The target was the ACT domain of MJ1458, an uncharacterized protein from Methanocaldococcus jannaschii.

Target sequence: GISIEAENKVGVLHKLTGILSELGGNITYTQQFIKDDGKIGFIYMEVEGIKDIEELKRRMESCECVKSFEIHSSLKKIYG

Starting minibinder sequence: SAINRLAYDLVNILGNAQSPDEVAEGVVRALRRAGLEADIDIDRGEDDDEESVTIYISVRDPRTGERARFYLYWEKDKGSDDYQWTFRMERN

All structures and outcomes here came from computational prediction, and none was measured.

The first variant, Trp85Asn, was expected to be a stronger binder than the starting design. In the binder's fourth strand, tryptophan had rested against target Thr30 and Gln32. Asparagine kept the backbone pairing with Gln32 but left Thr30, which binder Val11 now reached in place of target Leu13. The smaller side chain may have let the binder's first helix settle against the target strand. This variant became the parent, the design on which further replacements were made.

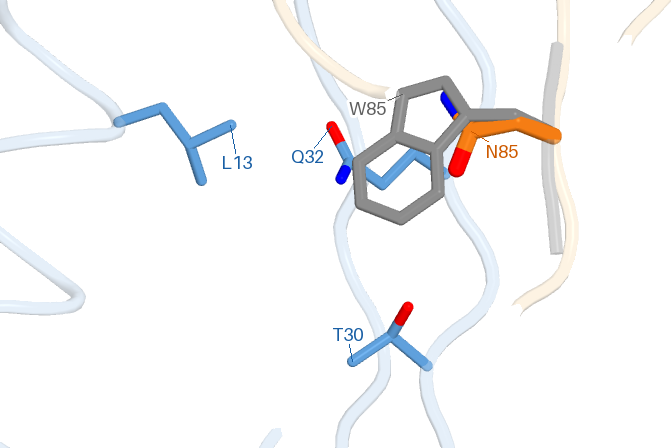
Trp85Asn beside target Leu13, Thr30 and Gln32, with the old side chain gray, the new one orange and target residues blue. Here and below, any dashes link polar atoms that lie close in one sampled model; the text follows the consensus of the predictions, so the two can differ.

Gln84Arg left predicted binding about the same. Both side chains at this strand position lay against target Phe33, and the added charge found no new partner. The parent was kept.

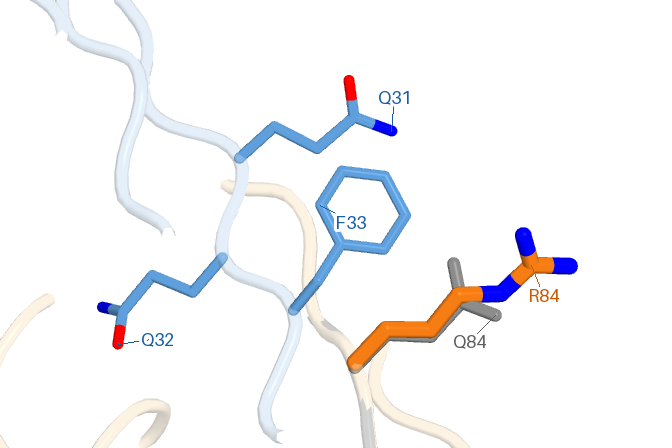
Gln84Arg with target Gln31, Gln32 and Phe33.

Val11Leu with Ser80Asn was expected to be a much weaker binder. Leucine still touched target Ile27 and Thr30, and loop residue 80 still only grazed target Asp37. Along the helix, however, binder Asn4 lost target Asn26 and binder Tyr8 lost target Leu20. Extra bulk at position 11 may have nudged the helix away, though neither replacement was tested alone.

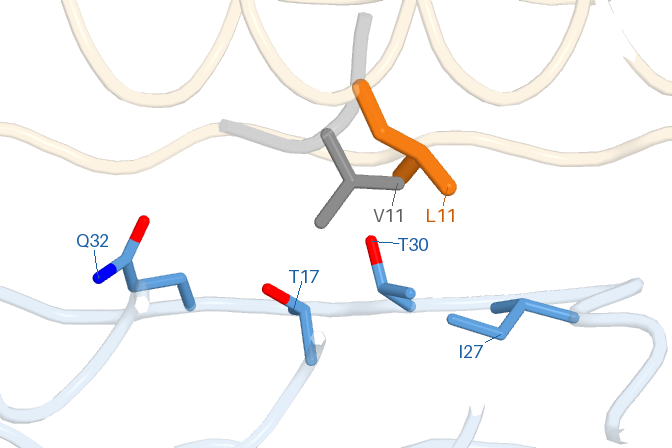
Val11Leu with target Thr17, Ile27, Thr30 and Gln32.

Pairing Tyr8Phe with Asn12Asp in the helix gave a weaker predicted binder. Phenylalanine preserved the ring's packing but lacked the hydroxyl that had hydrogen-bonded to the target backbone at Ser21 and Gly25. Aspartate kept a hydrogen bond to target Thr17 and added one to His14, while losing contact with Leu13. Either replacement could have carried the cost.

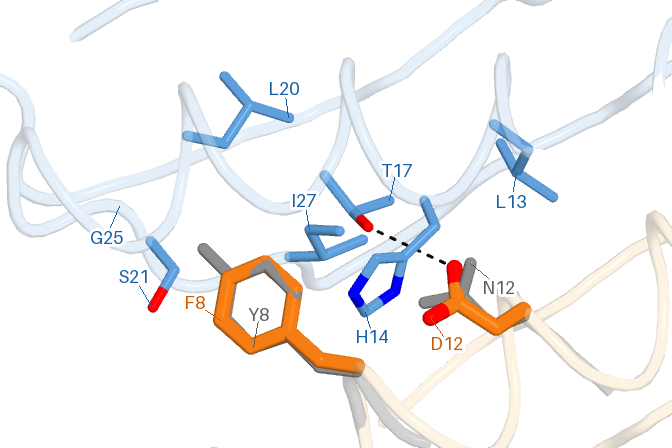
Tyr8Phe and Asn12Asp with target Leu13, His14, Thr17, Leu20, Ser21, Gly25 and Ile27.

Together, Val11Met, Asp82Glu and Tyr83Leu were expected to make a far weaker binder. Leucine maintained the strand's contacts with target Ile34, but glutamate gave up close contact with target Lys35 and a hydrogen bond to the Asp37 backbone. With methionine at 11, binder Asn4 and Tyr8 lost the same contacts as with leucine there, again suggesting crowding under the helix.

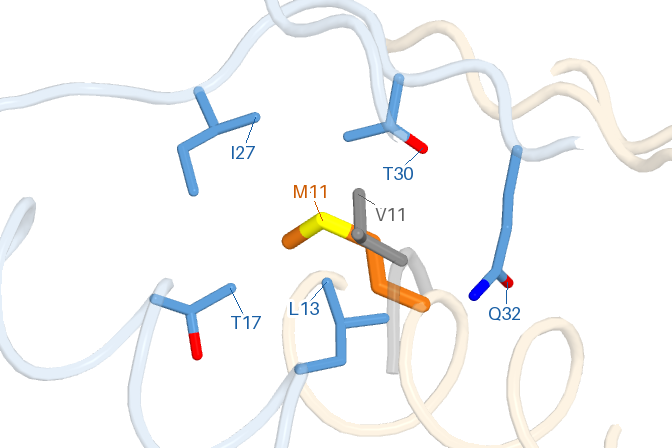
Val11Met with target Leu13, Thr17, Ile27, Thr30 and Gln32.

A variant carrying Asp82Glu, Gln84Leu and Phe87Val was predicted to bind about as well as the parent. Valine kept the backbone pairing with target Thr30 but lost the phenyl ring's broad contact with Ile27 through Thr30. Leucine reached target Gln31 as well as Phe33, and glutamate stayed against target Lys35. Gains and losses along the strand may have cancelled, and the parent remained.

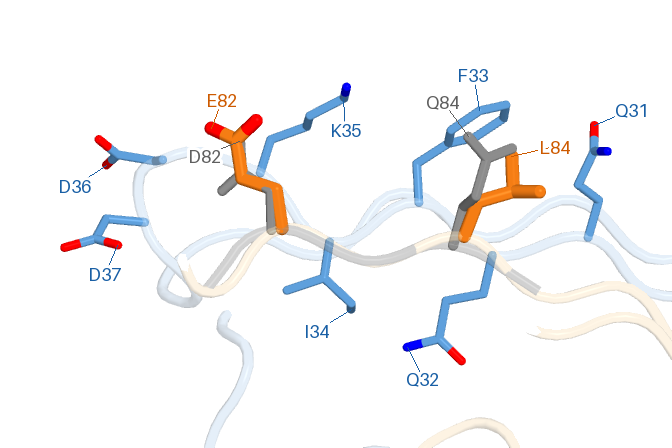
Asp82Glu and Gln84Leu with target residues Gln31 through Asp37.

With Asp82Ala and Met89Phe, the binder was expected to be weaker. Alanine could not reproduce aspartate's contact with target Lys35 or its hydrogen bond to the Asp37 backbone. At the strand's other end, phenylalanine met target Thr28 as methionine had, but binder Phe87 lost its contact with that threonine. The two effects could not be separated.

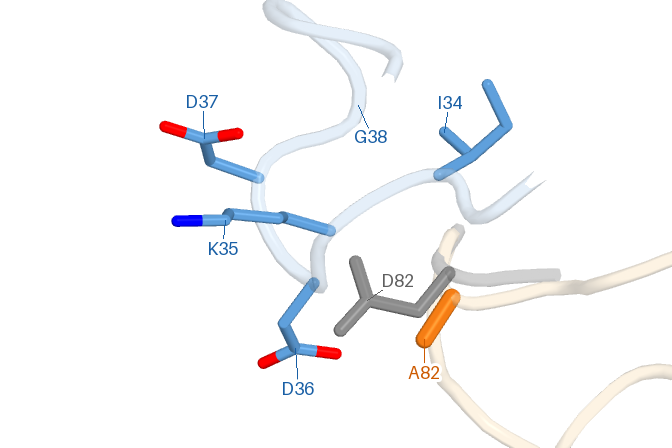
Asp82Ala with target Ile34, Lys35, Asp36, Asp37 and Gly38.

Asp77Ile and Asp81Lys produced a stronger predicted binder. Binder Asp81 had placed a negative charge in a loop close to target Asp37, and lysine lay against the same residue with the opposite charge. Position 77, in the third strand, had no consistent target contact before or after. Relief of repulsion was a plausible explanation, although isoleucine may also have contributed. Both replacements entered the parent.

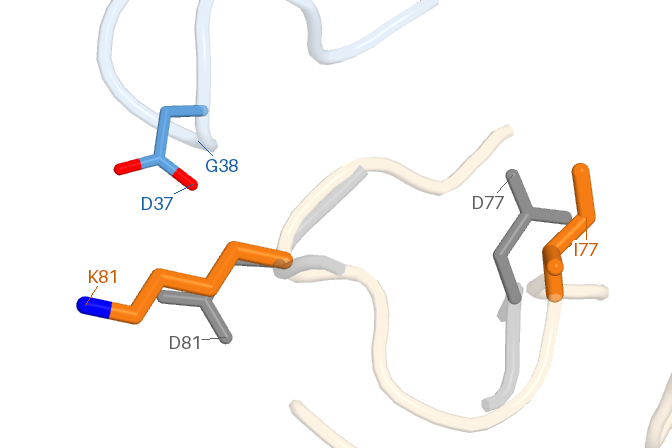
Asp81Lys and Asp77Ile with target Asp37 and Gly38.

Asn12Ala alone was expected to yield a much weaker binder. From the helix, asparagine had touched target Leu13 and hydrogen-bonded to Thr17 and the His14 backbone. Alanine merely brushed Leu13, and its methyl group could form neither bond, which probably accounted for the drop.

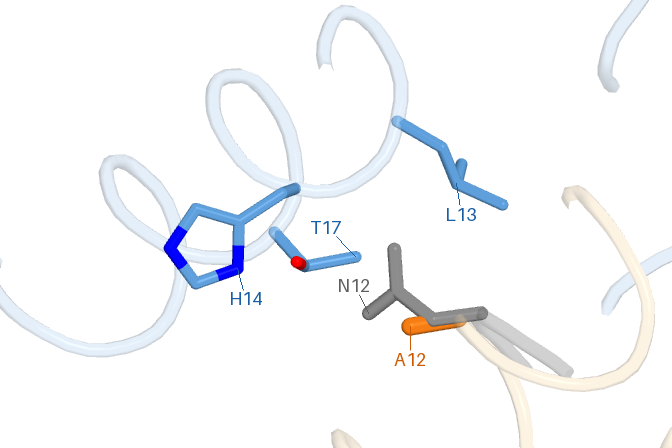
Asn12Ala with target Leu13, His14 and Thr17.

Combining Tyr83Leu, Gln84Leu and Phe87Gln made little difference to expected binding. The leucines preserved contacts with target Ile34 and Phe33. Glutamine lost the ring's packing but held the backbone pairing with target Thr30, suggesting that strand pairing could sustain this stretch without an aromatic side chain. None of these replacements was carried forward.

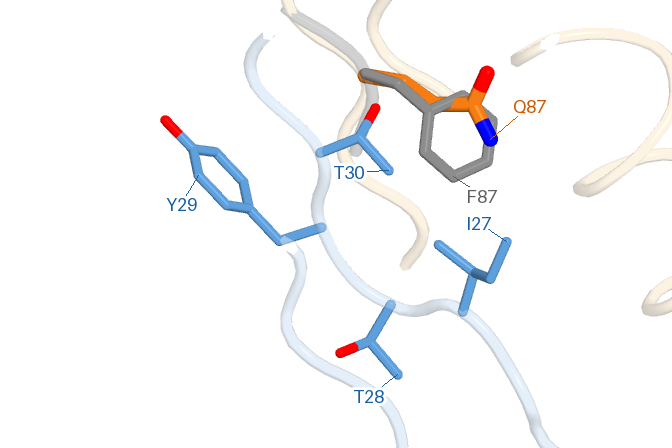
Phe87Gln with target Ile27, Thr28, Tyr29 and Thr30.

The Asn16Leu and Phe87Asp variant was predicted to be a far weaker binder. The binder shifted on the target, with residue 87 pairing with target Gln32 instead of Thr30. Leucine on the helix reached target His14, while binder Asn4, Lys81 and Asp82 all lost contacts. A carboxylate may have been poorly suited to the partly nonpolar surface that phenylalanine had covered, though its effect was not isolated.

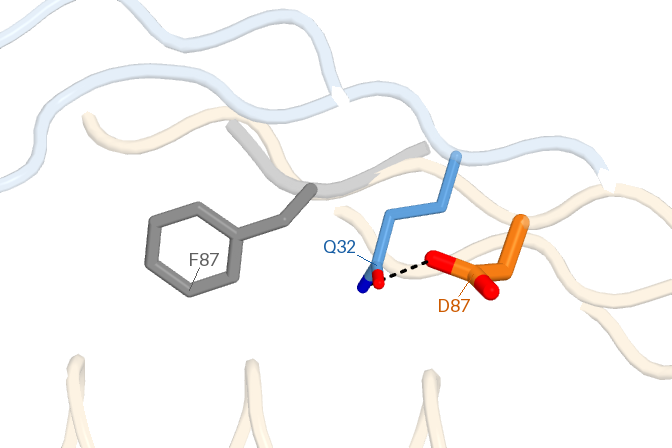
Phe87Asp with target Gln32, with the old binder overlaid on the new pose.

For Met89Trp, expected binding was essentially unchanged. Tryptophan retained the contacts with target Thr28 and added a hydrogen bond to the Ile27 backbone. Meanwhile, binder Val11 and Phe87 lost contact with target Ile27, and binder Asn4 lost its bond to target Asn26, perhaps offsetting the gain. Methionine stayed.

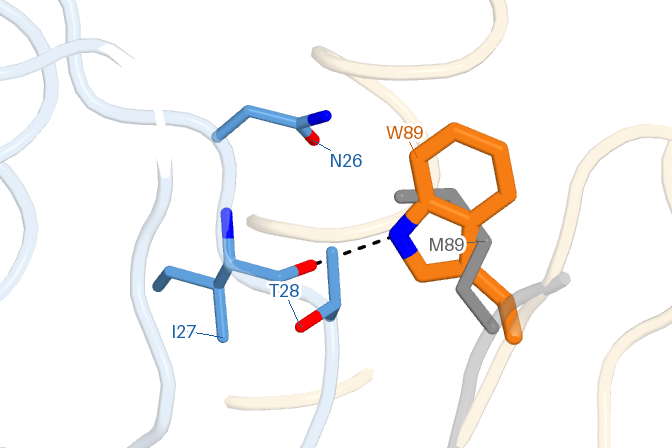
Met89Trp with target Asn26, Ile27 and Thr28.

Asn16Asp, Gln18Arg and Gln84Arg together were expected to make a stronger binder. Binder residue 16 had only skimmed target Leu13, but as aspartate it lay against target His14 and hydrogen-bonded to it. Loop residue 18, previously without a stable partner, formed a salt bridge to target Asp37, and binder Lys81 gained backbone pairing with target Asp36. Arginine at 84 simply stayed on target Phe33. Because Gln84Arg had been neutral in an earlier parent, the new polar contacts seemed the likelier source of the gain. All three replacements joined the parent.

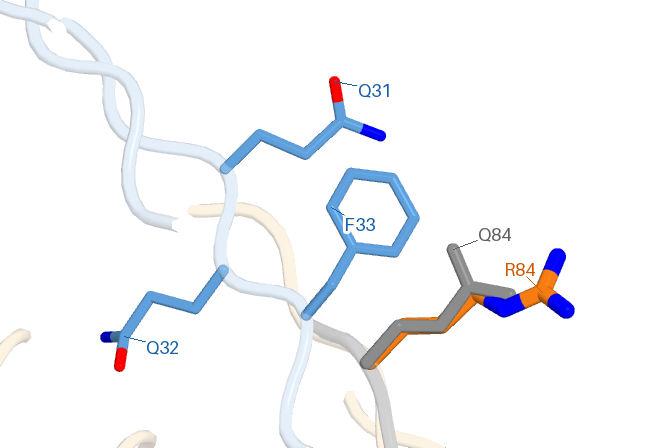
Gln84Arg with target Gln31, Gln32 and Phe33.

Lys81Glu gave a much weaker predicted binder. It returned a negative charge to the loop facing target Asp36 and Asp37. Backbone pairing with Asp37 disappeared, as did the salt bridge from binder Arg18 and the packing of binder Tyr83 against target Ile34. Repulsion was the likely cause, consistent with the earlier gain when aspartate left this position.

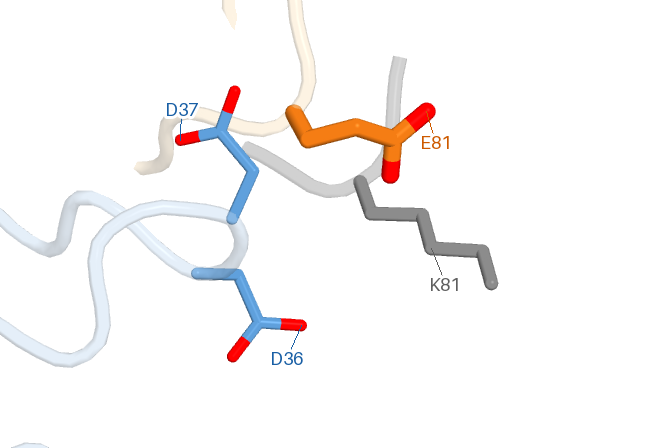
Lys81Glu with target Asp36 and Asp37.

On its own, Met89Phe was expected to make the binder far weaker. The ring settled against target Thr28, while binder Phe87 again lost that contact. Farther away, binder Arg18 and Lys81 lost bonds to target Asp37. Size alone was an unlikely explanation, since an earlier parent had tolerated tryptophan, and the local contacts did not explain the distant losses.

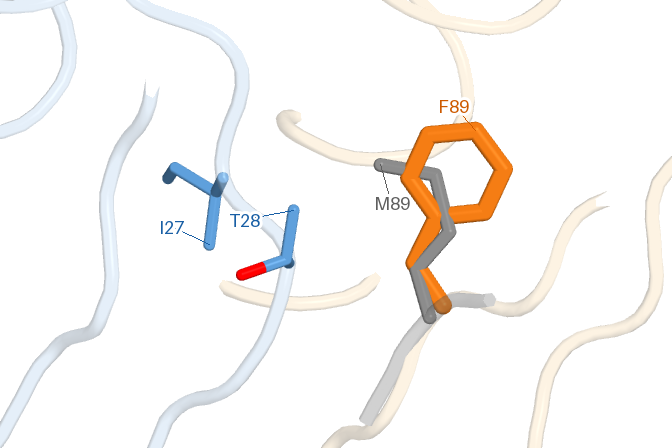
Met89Phe with target Ile27 and Thr28.

Val11Gln also led to a much weaker predicted binder. Glutamine still touched target Ile27 and traded packing against Thr30 for a hydrogen bond. Binder Asn4 once more lost target Asn26, and binder Tyr8 lost a bond to the target backbone at Leu20. Polar or nonpolar, every longer side chain tried here appeared to disturb the helix's seating.

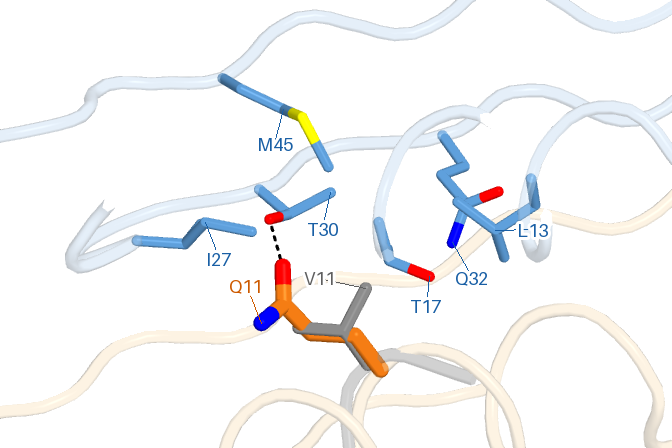
Val11Gln with target Leu13, Thr17, Ile27, Thr30, Gln32 and Met45.

The Tyr8Asp variant was expected to bind about as strongly as the parent. Tyrosine had nestled among target Thr17, Leu20, Ser21 and Ile27 and hydrogen-bonded to the nearby backbone, whereas aspartate hardly reached this patch. The contacts did not explain why that loss cost so little. The parent kept its tyrosine.

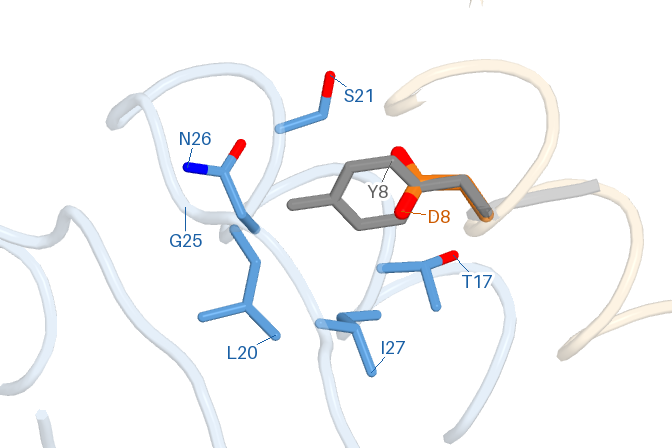
Tyr8Asp with target Thr17, Leu20, Ser21, Gly25, Asn26 and Ile27.

With Asn12Ala, Tyr83Arg and Phe87Arg, the prediction was for a far weaker binder. Alanine lost the hydrogen bond to target Thr17. Both arginines preserved strand pairing, but packing at position 87 shrank to target Ile27 alone. Binder Asp16 also lost its bond to target His14, and binder Arg18 its salt bridge. Asn12Ala had already been costly by itself, so the arginines' share remained uncertain.

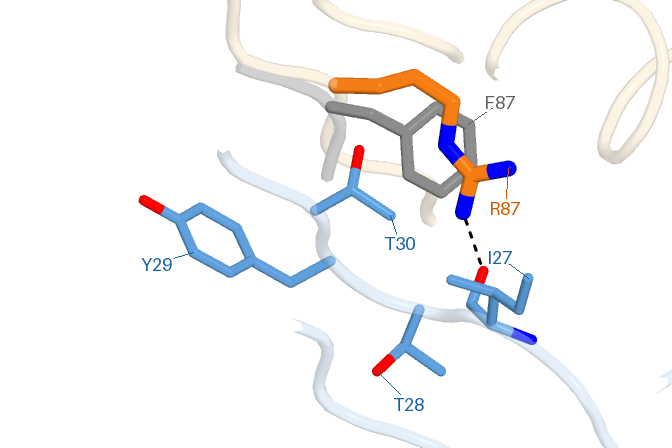
Phe87Arg with target Ile27, Thr28, Tyr29 and Thr30.

The best design overall carried Asn16Asp, Gln18Arg, Asp77Ile, Asp81Lys, Gln84Arg and Trp85Asn, and was expected to be a much stronger binder than the starting design. Its interface was predicted with confidence.

Final sequence: SAINRLAYDLVNILGDARSPDEVAEGVVRALRRAGLEADIDIDRGEDDDEESVTIYISVRDPRTGERARFYLYWEKIKGSKDYRNTFRMERN

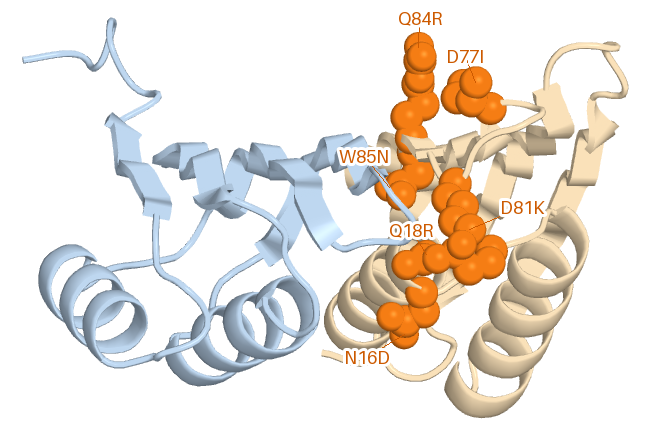
The final complex, with the target pale blue, the binder pale orange and side chains that differ from the start as orange spheres.

Against this target, the predictions favored a binder strand whose backbone paired through positions 83, 85, 87 and 89 with target Ile34, Gln32, Thr30 and Thr28. Asparagine was preferred to tryptophan at 85, and methionine to phenylalanine at 89. Phenylalanine at 87 covered a broad surface, yet valine and glutamine were tolerated in combinations that included Gln84Leu. Variants with a charge at 87 fared much worse, though they carried other replacements too.

On the binder's helix, the predictions favored a compact valine at 11 against target Ile27 and Thr30, and an asparagine at 12 to hydrogen-bond with target Thr17. Tyrosine at 8 mattered less than its contacts suggested. Around this core, they favored complementary polar groups, most clearly lysine at 81 beside target Asp36 and Asp37. Aspartate at 82 near target Lys35, aspartate at 16 near target His14 and arginine at 18 near target Asp37 fitted the same pattern, although none was tested alone. The clearest things to avoid were a longer side chain at 11, alanine at 12, phenylalanine at 89 and a negative charge at 81, facing the target's acidic loop.